# Sequence Changes in a Nanobody Against an ACT Domain-Containing Protein

Target, an ACT domain-containing protein from Eubacteriales (possibly one domain of it): MSIKQVSIFIENATGQLADVTKFIADNNINLRALCIADSQDFGIVRIICENPENTVETLSDAGFVTKITEVFAVELTDEAGSLSKALRVLADAGVEVEYTYAFLSTKKNATAYMIFRVDDNEKAIKALTDKNINIISQTDIF

Starting binder, a nanobody (VHH) of 112 residues: EVQLVESGGGLVQAGGSLRLSCVASGISIEGDALAWYRQPPGNERDWVATIYGTGTKYADSVKGRFTVSRDNAKNTLYLQMNSLEPEDTATYYCWDILDPIWGQGTLVTVSS

Computed backbone of the complex, before any changes:
Amino acid sequence: MSIKQVSIFIENATGQLADVTKFIADNNINLRALCIADSQDFGIVRIICENPENTVETLSDAGFVTKITEVFAVELTDEAGSLSKALRVLADAGVEVEYTYAFLSTKKNATAYMIFRVDDNEKAIKALTDKNINIISQTDIF
Amino acid sequence: EVQLVESGGGLVQAGGSLRLSCVASGISIEGDALAWYRQPPGNERDWVATIYGTGTKYADSVKGRFTVSRDNAKNTLYLQMNSLEPEDTATYYCWDILDPIWGQGTLVTVSS
């Protein structure tokens, strides 16, 4: 079960992140998660939001370069090493992890969801579910 | 199925020119943020150039010599490389910044 992430390109300049986050707030876009990937050359703001298609339309109309990326979410247990176990399962299945980031569940006692971008979503999801690791749907996050 | 396929590499003498192509399929490159990277033999991958919306940016080592562009009708990203130097020898990759996809790359060898 995939999740729609909105990715936003930003120039690597002072104030660009503040401008994007202010725009998101001004347009009442409901975020569940935000991750920033930064380099000397550019930045990427990755968000999990309630209405990703409408969000992309709003951002694109304002001149931002954006894309929807298919990702998936794993529910981490409250045990030490739960992230490491998930990563080992993916590695053993030959799945390459491009990036991952976490956010707290709003309804489950301090559990965390981990977003994954991988080279093969279906292979990753099968490998994780075969090891009884929970995959969280878009509707489960909001 | 989304693919980025690089081509146009080869052997060229120092001072020469090459144009690299990256053909996209399964996605539209129009308005996208795309980049060229290169990997010299035995070294890490280095950023070369980015095209995004109406803007472009270049690494200092290639400014004035390289030009990135796109042809939306052909769904193709280009890298025009002029005044090539031996240090430009590398495997060149195109890359979708917002949704990274690895291609096989195209080898450029610049001989002295």

Residues in both chains are numbered sequentially, so the nanobody numbers do not follow an antibody scheme. Every structure and every binding effect described here was computed; nothing was measured, and whether any of these designs binds is unknown.

The site on the target combined a greasy patch with charged surroundings. Strand residues F9, F42 and I44 supplied most of the hydrophobic surface, with S7 and I8 alongside. K67 and R117, also on strands, brought positive charge, while E11 and D41, in loops, brought negative charge. V65 lay in a loop next to T66 and K67.

In the starting model, the binder's third CDR loop covered the greasy patch: I97 lay against F9, F42 and I44, and L98 touched S7, F9, I44, V65, T66 and K67. Around them, D32 and D96 formed salt bridges with K67, and D99 formed one with R117. Y52 rested on F9 and E11 and hydrogen-bonded to E11. A33 touched F9, W47 lay against D41, and K57 hydrogen-bonded to the backbone of D41. This binder was the first parent. Each variant was compared with the parent of the moment, and replaced it only if predicted to bind better.

## 1. L98H

Binding by the L98H variant was predicted to trail that of the parent by a wide margin, and the parent was retained. L98, in CDR3, had the broadest set of contacts in the interface, reaching from S7 and F9 across to K67. The model could not place H98 reliably, so none of those contacts could be counted on. A likely reason is that histidine is more polar than leucine and suits a greasy surface less well.

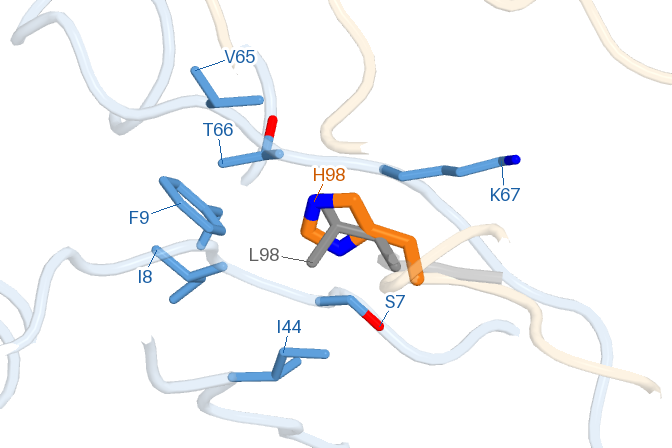
Close-up of L98H, with the old side chain in gray, the new one in orange and target residues S7, I8, F9, I44, V65, T66 and K67 in blue. These views use one predicted model apiece and draw its polar contacts as dashes; the discussion ignores those that don't recur across predictions.

## 2. D32R/Y52F

Binding of the target by this binder after D32R/Y52F deteriorated in the predictions, and the parent was kept. D32, in CDR1, had formed a salt bridge with the target's K67; R32 instead set a second positive charge near that lysine. In CDR2, F52 still lay against F9 and E11 but lost tyrosine's hydrogen bond to E11. Binder residue D99 gained a salt bridge with K67, while D96 lost its own. Repulsion between R32 and K67 probably contributed, although the two replacements were not tested separately.

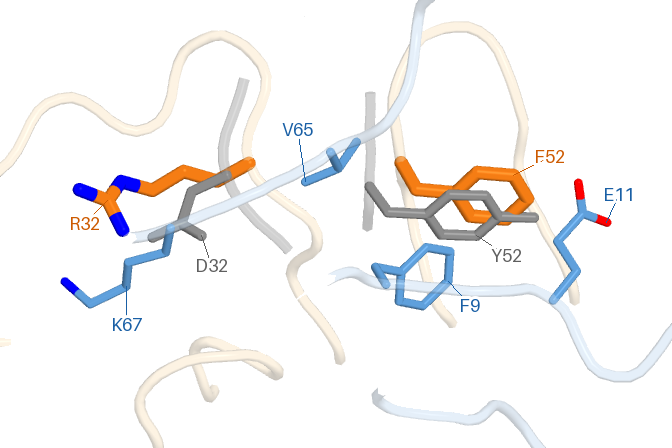
Close-up of Y52F and D32R, with target residues F9, E11, V65 and K67.

## 3. Y52K/D99T

Once Y52K/D99T was introduced, the binder became a weaker binder by prediction, so the parent stayed in place. Y52 had combined contact with F9 and a hydrogen bond to E11, and D99, in CDR3, had formed a salt bridge with R117. Neither K52 nor T99 settled into a dependable position. Threonine has no charge to offer R117, and lysine lacks the aromatic ring that had rested on F9; either loss could have mattered, and the pair does not show which did.

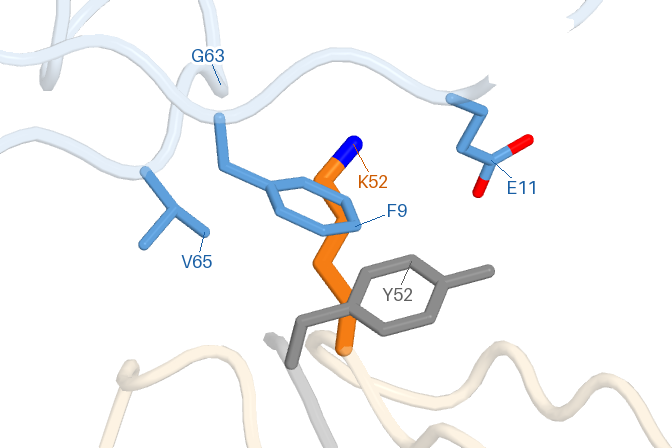
Close-up of Y52K, with target residues F9, E11, G63 and V65.

## 4. Y52W/D96T

The Y52W/D96T variant was built from the parent. Toward the target, it was predicted to be the stronger binder, and it became the new parent. W52 kept the contacts with F9 and E11 but not the hydrogen bond to E11. T96 made no lasting contact, so the salt bridge between D96 and K67 disappeared. Elsewhere, L98 reached I8 and D99 came to rest against K67. The larger aromatic surface of tryptophan may have helped on the greasy patch, but the contribution of each replacement remains unknown.

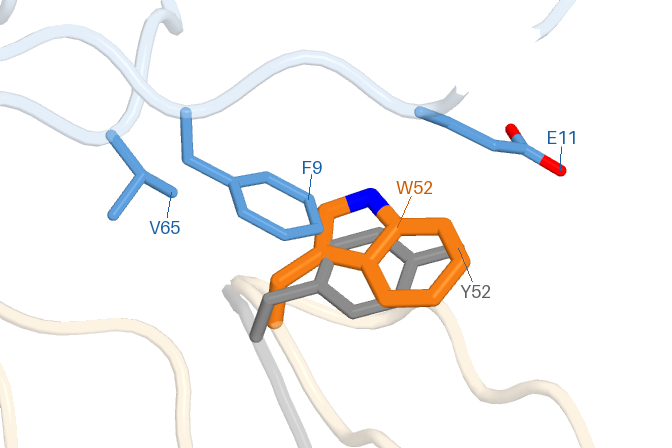
Close-up of Y52W, with target residues F9, E11 and V65.

## 5. G53S/L98K

Binding by the G53S/L98K variant was predicted to trail that of the parent, which was carried forward unchanged. G53, in CDR2, had only grazed V65; the S53 side chain hydrogen-bonded to the backbone of G63. K98 kept contact with F9 and V65 and gained hydrogen bonds, one from its side chain to the backbone of T66 and one from its own backbone to K67, but it gave up S7, I8 and I44.

The whole binder also shifted on the target. W52 gained contact with I10 and F42, and Y37 a hydrogen bond to D41, while D32 lost its salt bridge with K67, A33 its contact with F9, and I97 its contact with I44. Placing a charged lysine where leucine had met a greasy surface is a plausible cause, though G53S was changed at the same time.

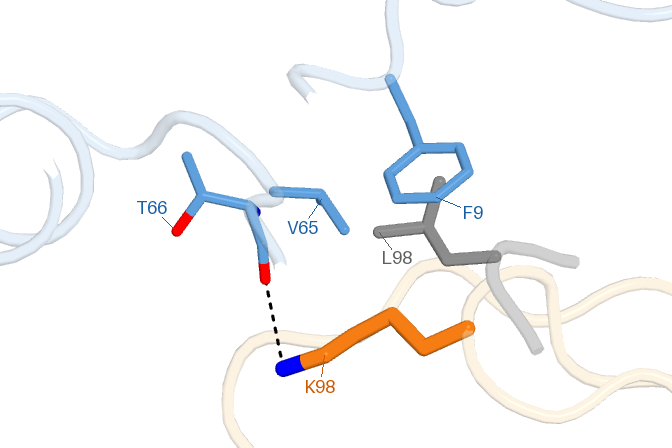
Close-up of L98K, with the old binder laid onto the new pose and target residues F9, V65 and T66.

## 6. D32Y/A33P

Binding of the target by this binder after D32Y/A33P deteriorated sharply in the predictions, and the parent was retained. Both positions lie in CDR1. D32 had formed a salt bridge with K67, and its neighbor A33 had touched F9. Neither Y32 nor P33 could be positioned with any certainty. Tyrosine carries no negative charge to pair with K67, which may explain part of the loss; the share due to proline cannot be separated.

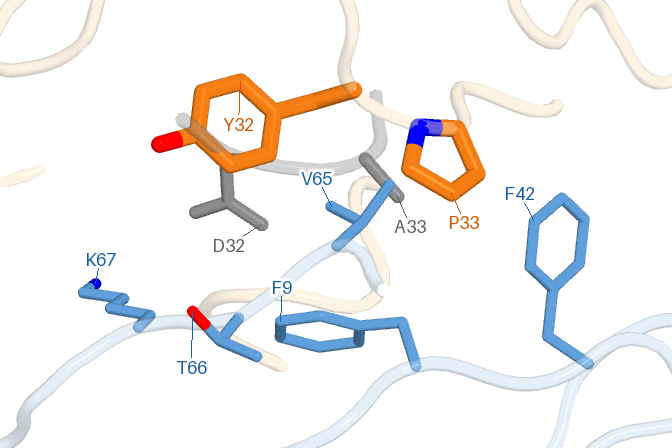
Close-up of A33P and D32Y, with target residues F9, F42, V65, T66 and K67.

## 7. W52Q

Once W52Q was introduced, the binder became a weaker binder by prediction, and the parent remained in use. W52 had lain against both F9 and E11. Q52 still touched F9 and added a hydrogen bond to E11. Because this was the only replacement, the predicted loss belongs to it: the new hydrogen bond did not make up for tryptophan, probably because glutamine offers F9 a smaller, more polar surface with no aromatic ring.

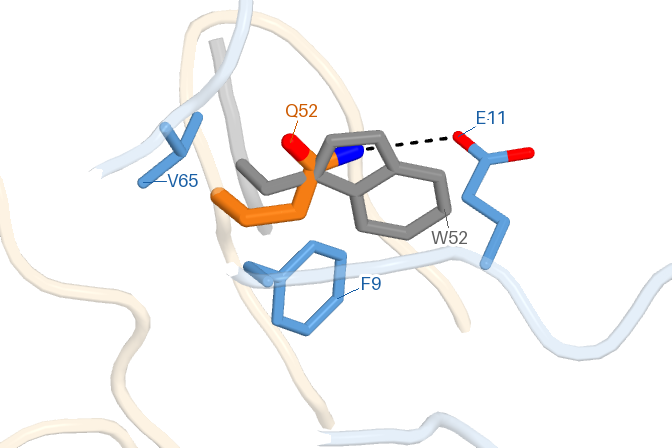
Close-up of W52Q, with target residues F9, E11 and V65.

## 8. D32W

The D32W variant was built from the parent. Toward the target, it was predicted to be much the weaker binder, and it was not carried forward. W32 still lay against K67, but the salt bridge from D32 was gone. D99 formed a new one with the same lysine, without rescuing the prediction. With no other replacement present, the result suggests that a negative charge at position 32 mattered more than a large surface there.

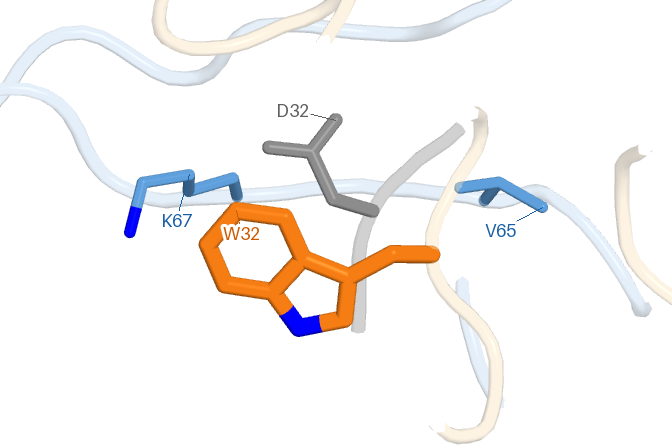
Close-up of D32W, with target residues V65 and K67.

## 9. W52Y/I97L

Binding by the W52Y/I97L variant was predicted to trail that of the parent, which was kept. Y52 touched F9 and E11 and regained the hydrogen bond to E11. L97, in CDR3, stayed against F9 and F42 but lost I44. Two further hydrogen bonds appeared, from K57 to the backbone of D41 and from the backbone of L98 to T69. The added polar contacts did not offset the change; the smaller aromatic surface at 52 and the lost contact with I44 are both possible causes.

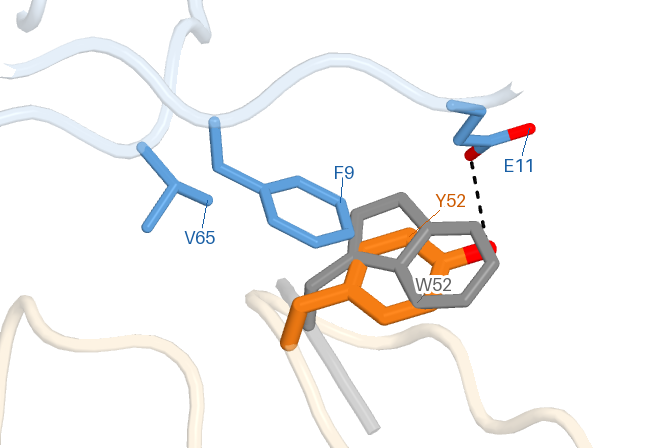
Close-up of W52Y, with target residues F9, E11 and V65.

## 10. P100N

Binding of the target by this binder after P100N improved in the predictions, and the variant became the new parent. P100, late in CDR3, had made only slight contact with E98, whereas N100 hydrogen-bonded to it. D99 exchanged its salt bridge with R117 for one with K67. D32 lost its salt bridge with K67 but still lay against that lysine, and L98 lost contact with I8. As the sole replacement, P100N accounts for the predicted gain, plausibly because asparagine offers E98 a polar partner that proline's side chain cannot.

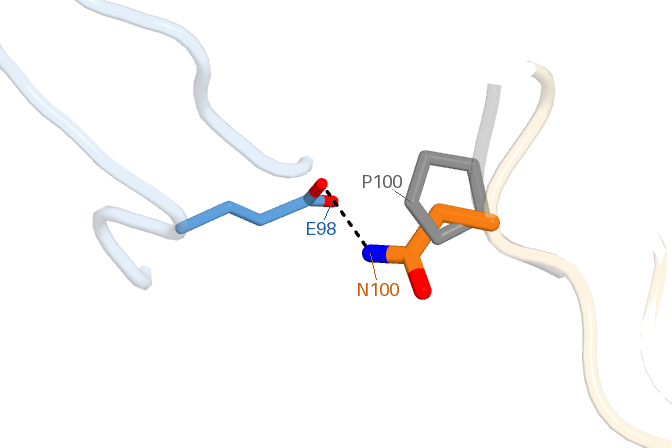
Close-up of P100N, with target residue E98.

## 11. D32Y

Once D32Y was introduced, the binder became a far weaker binder by prediction, and the parent stayed as it was. In this parent, D32 lay against K67. Y32 left the lysine and made only slight contact with V65. Here the replacement stood alone, so the loss can be assigned to it. The absence of a negative charge beside K67 is the likeliest reason.

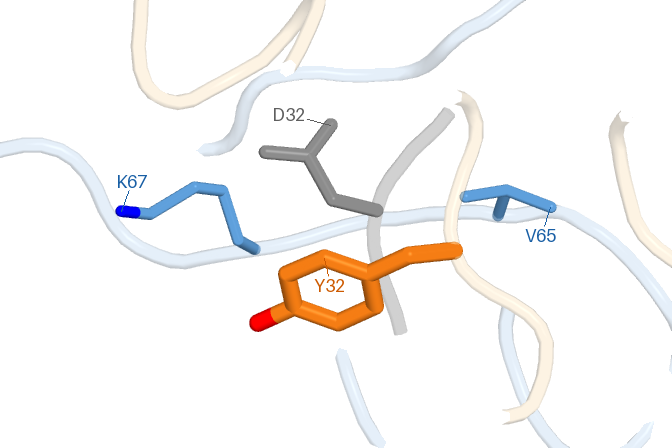
Close-up of D32Y, with target residues V65 and K67.

## 12. E30D/G55S/W95I

The E30D/G55S/W95I variant was built from the parent. Toward the target, it was predicted to be the stronger binder, and it was carried forward as the new parent. The contacts do not explain why. E30, in CDR1, had only brushed K67, and D30 made no lasting contact. Position 55, in CDR2, touched nothing consistently before or after. W95, at the start of CDR3, had lain against F42, and I95 gave that contact up. The gain belongs to the three replacements together.

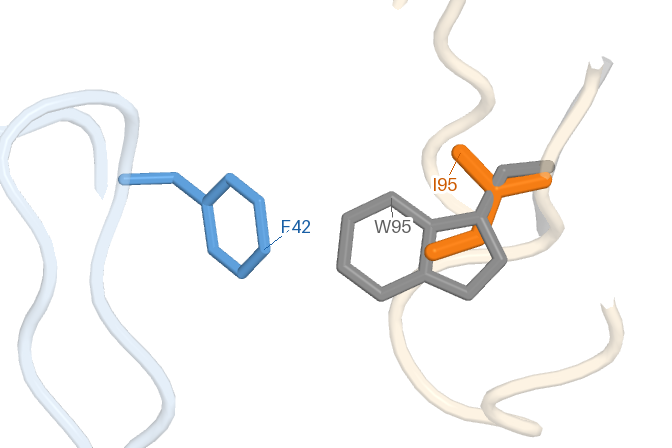
Close-up of W95I, with target residue F42.

## 13. D30I/W52Y/T96D

Binding by the D30I/W52Y/T96D variant was predicted to trail that of the parent, which was retained. I30, like D30, made no lasting contact. Y52 kept F9 and E11 and gained a hydrogen bond to E11, but lost the contact W52 had made with V65. D96 and D32 both formed salt bridges with K67. More polar pairing therefore did not bring stronger predicted binding, and the smaller surface at position 52 is one possible reason among three replacements.

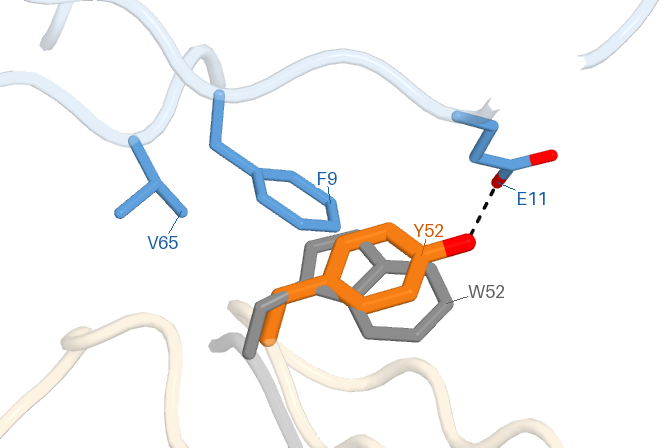
Close-up of W52Y, with target residues F9, E11 and V65.

## 14. G31S

Binding of the target by this binder after G31S remained comparable in the predictions, and the parent was kept. G31, in CDR1, had made only slight contact with V65, T66 and K67, and S31 did the same. The small added hydroxyl group appears to have made little difference at this edge of the interface.

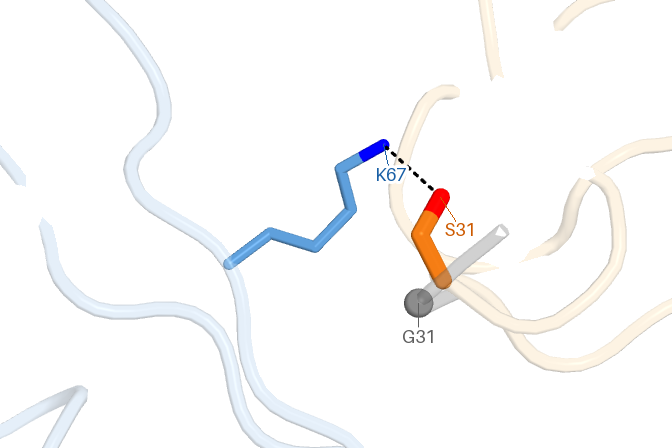
Close-up of G31S, with target residue K67.

## 15. W52M

Once W52M was introduced, the binder became a far weaker binder by prediction, and the parent was not replaced. M52 touched the same three target residues as W52: F9, E11 and V65. The list of contacts therefore does not account for the loss. Methionine is greasy but has no aromatic ring, which may be what the site missed.

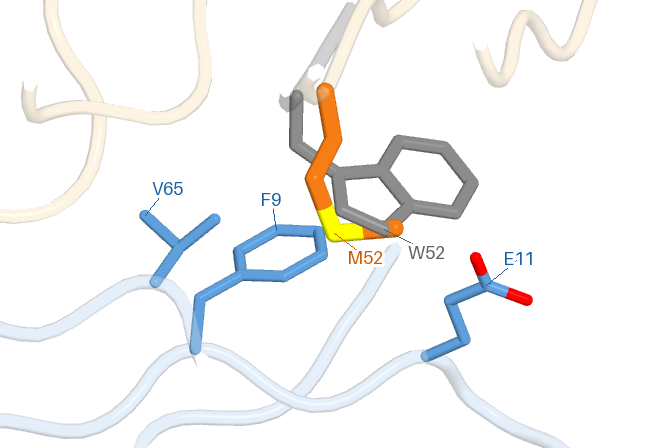
Close-up of W52M, with target residues F9, E11 and V65.

## The final design

The best design was the parent established by E30D/G55S/W95I. It also carried Y52W, D96T and P100N, and was predicted to bind far better than the starting binder.

Final binder: EVQLVESGGGLVQAGGSLRLSCVASGISIDGDALAWYRQPPGNERDWVATIWGTSTKYADSVKGRFTVSRDNAKNTLYLQMNSLEPEDTATYYCITILDNIWGQGTLVTVSS

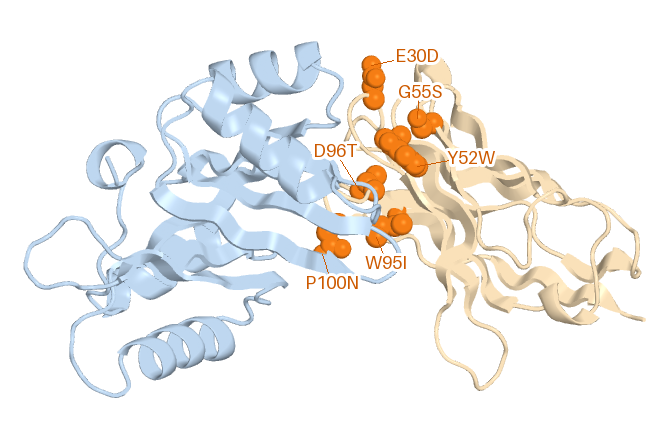
The whole final complex, with the target in pale blue, the binder in pale orange and the side chains that differ from the start shown as orange spheres.

## What this target wants from a binder

The predictions favor a greasy center. Leucine at position 98 spans S7, F9, I44, V65, T66 and K67; histidine alone was strongly disfavored, and lysine fared worse alongside G53S. Isoleucine at 97 covers F9, F42 and I44, while leucine there was tested only together with W52Y, in a weaker variant.

Position 52 favors a large aromatic side chain over F9 and E11. Tryptophan outperformed glutamine and methionine in single replacements. Its advantage over tyrosine is less certain, since the two were exchanged only alongside other changes. A hydrogen bond to E11 was no substitute for that aromatic surface.

K67 calls for negative charge. Aspartate at 32 was strongly favored over tyrosine and tryptophan, and arginine also fared worse, in combination with Y52F. Aspartate at 99 can pair with K67 or R117; its only replacement, threonine, came with Y52K in a weaker variant. A further aspartate at 96 appears unnecessary, as the best design has threonine there, though that position was never tested alone.

At the edge, asparagine at 100 is favored for its polar contact with E98, and position 31 accepts glycine or serine equally well. The benefit of aspartate at 30, serine at 55 and isoleucine at 95 is predicted only for the set. Overall, the predictions advise against polar or charged side chains at 98, against losing the aromatic ring at 52, and against removing the negative charge at 32.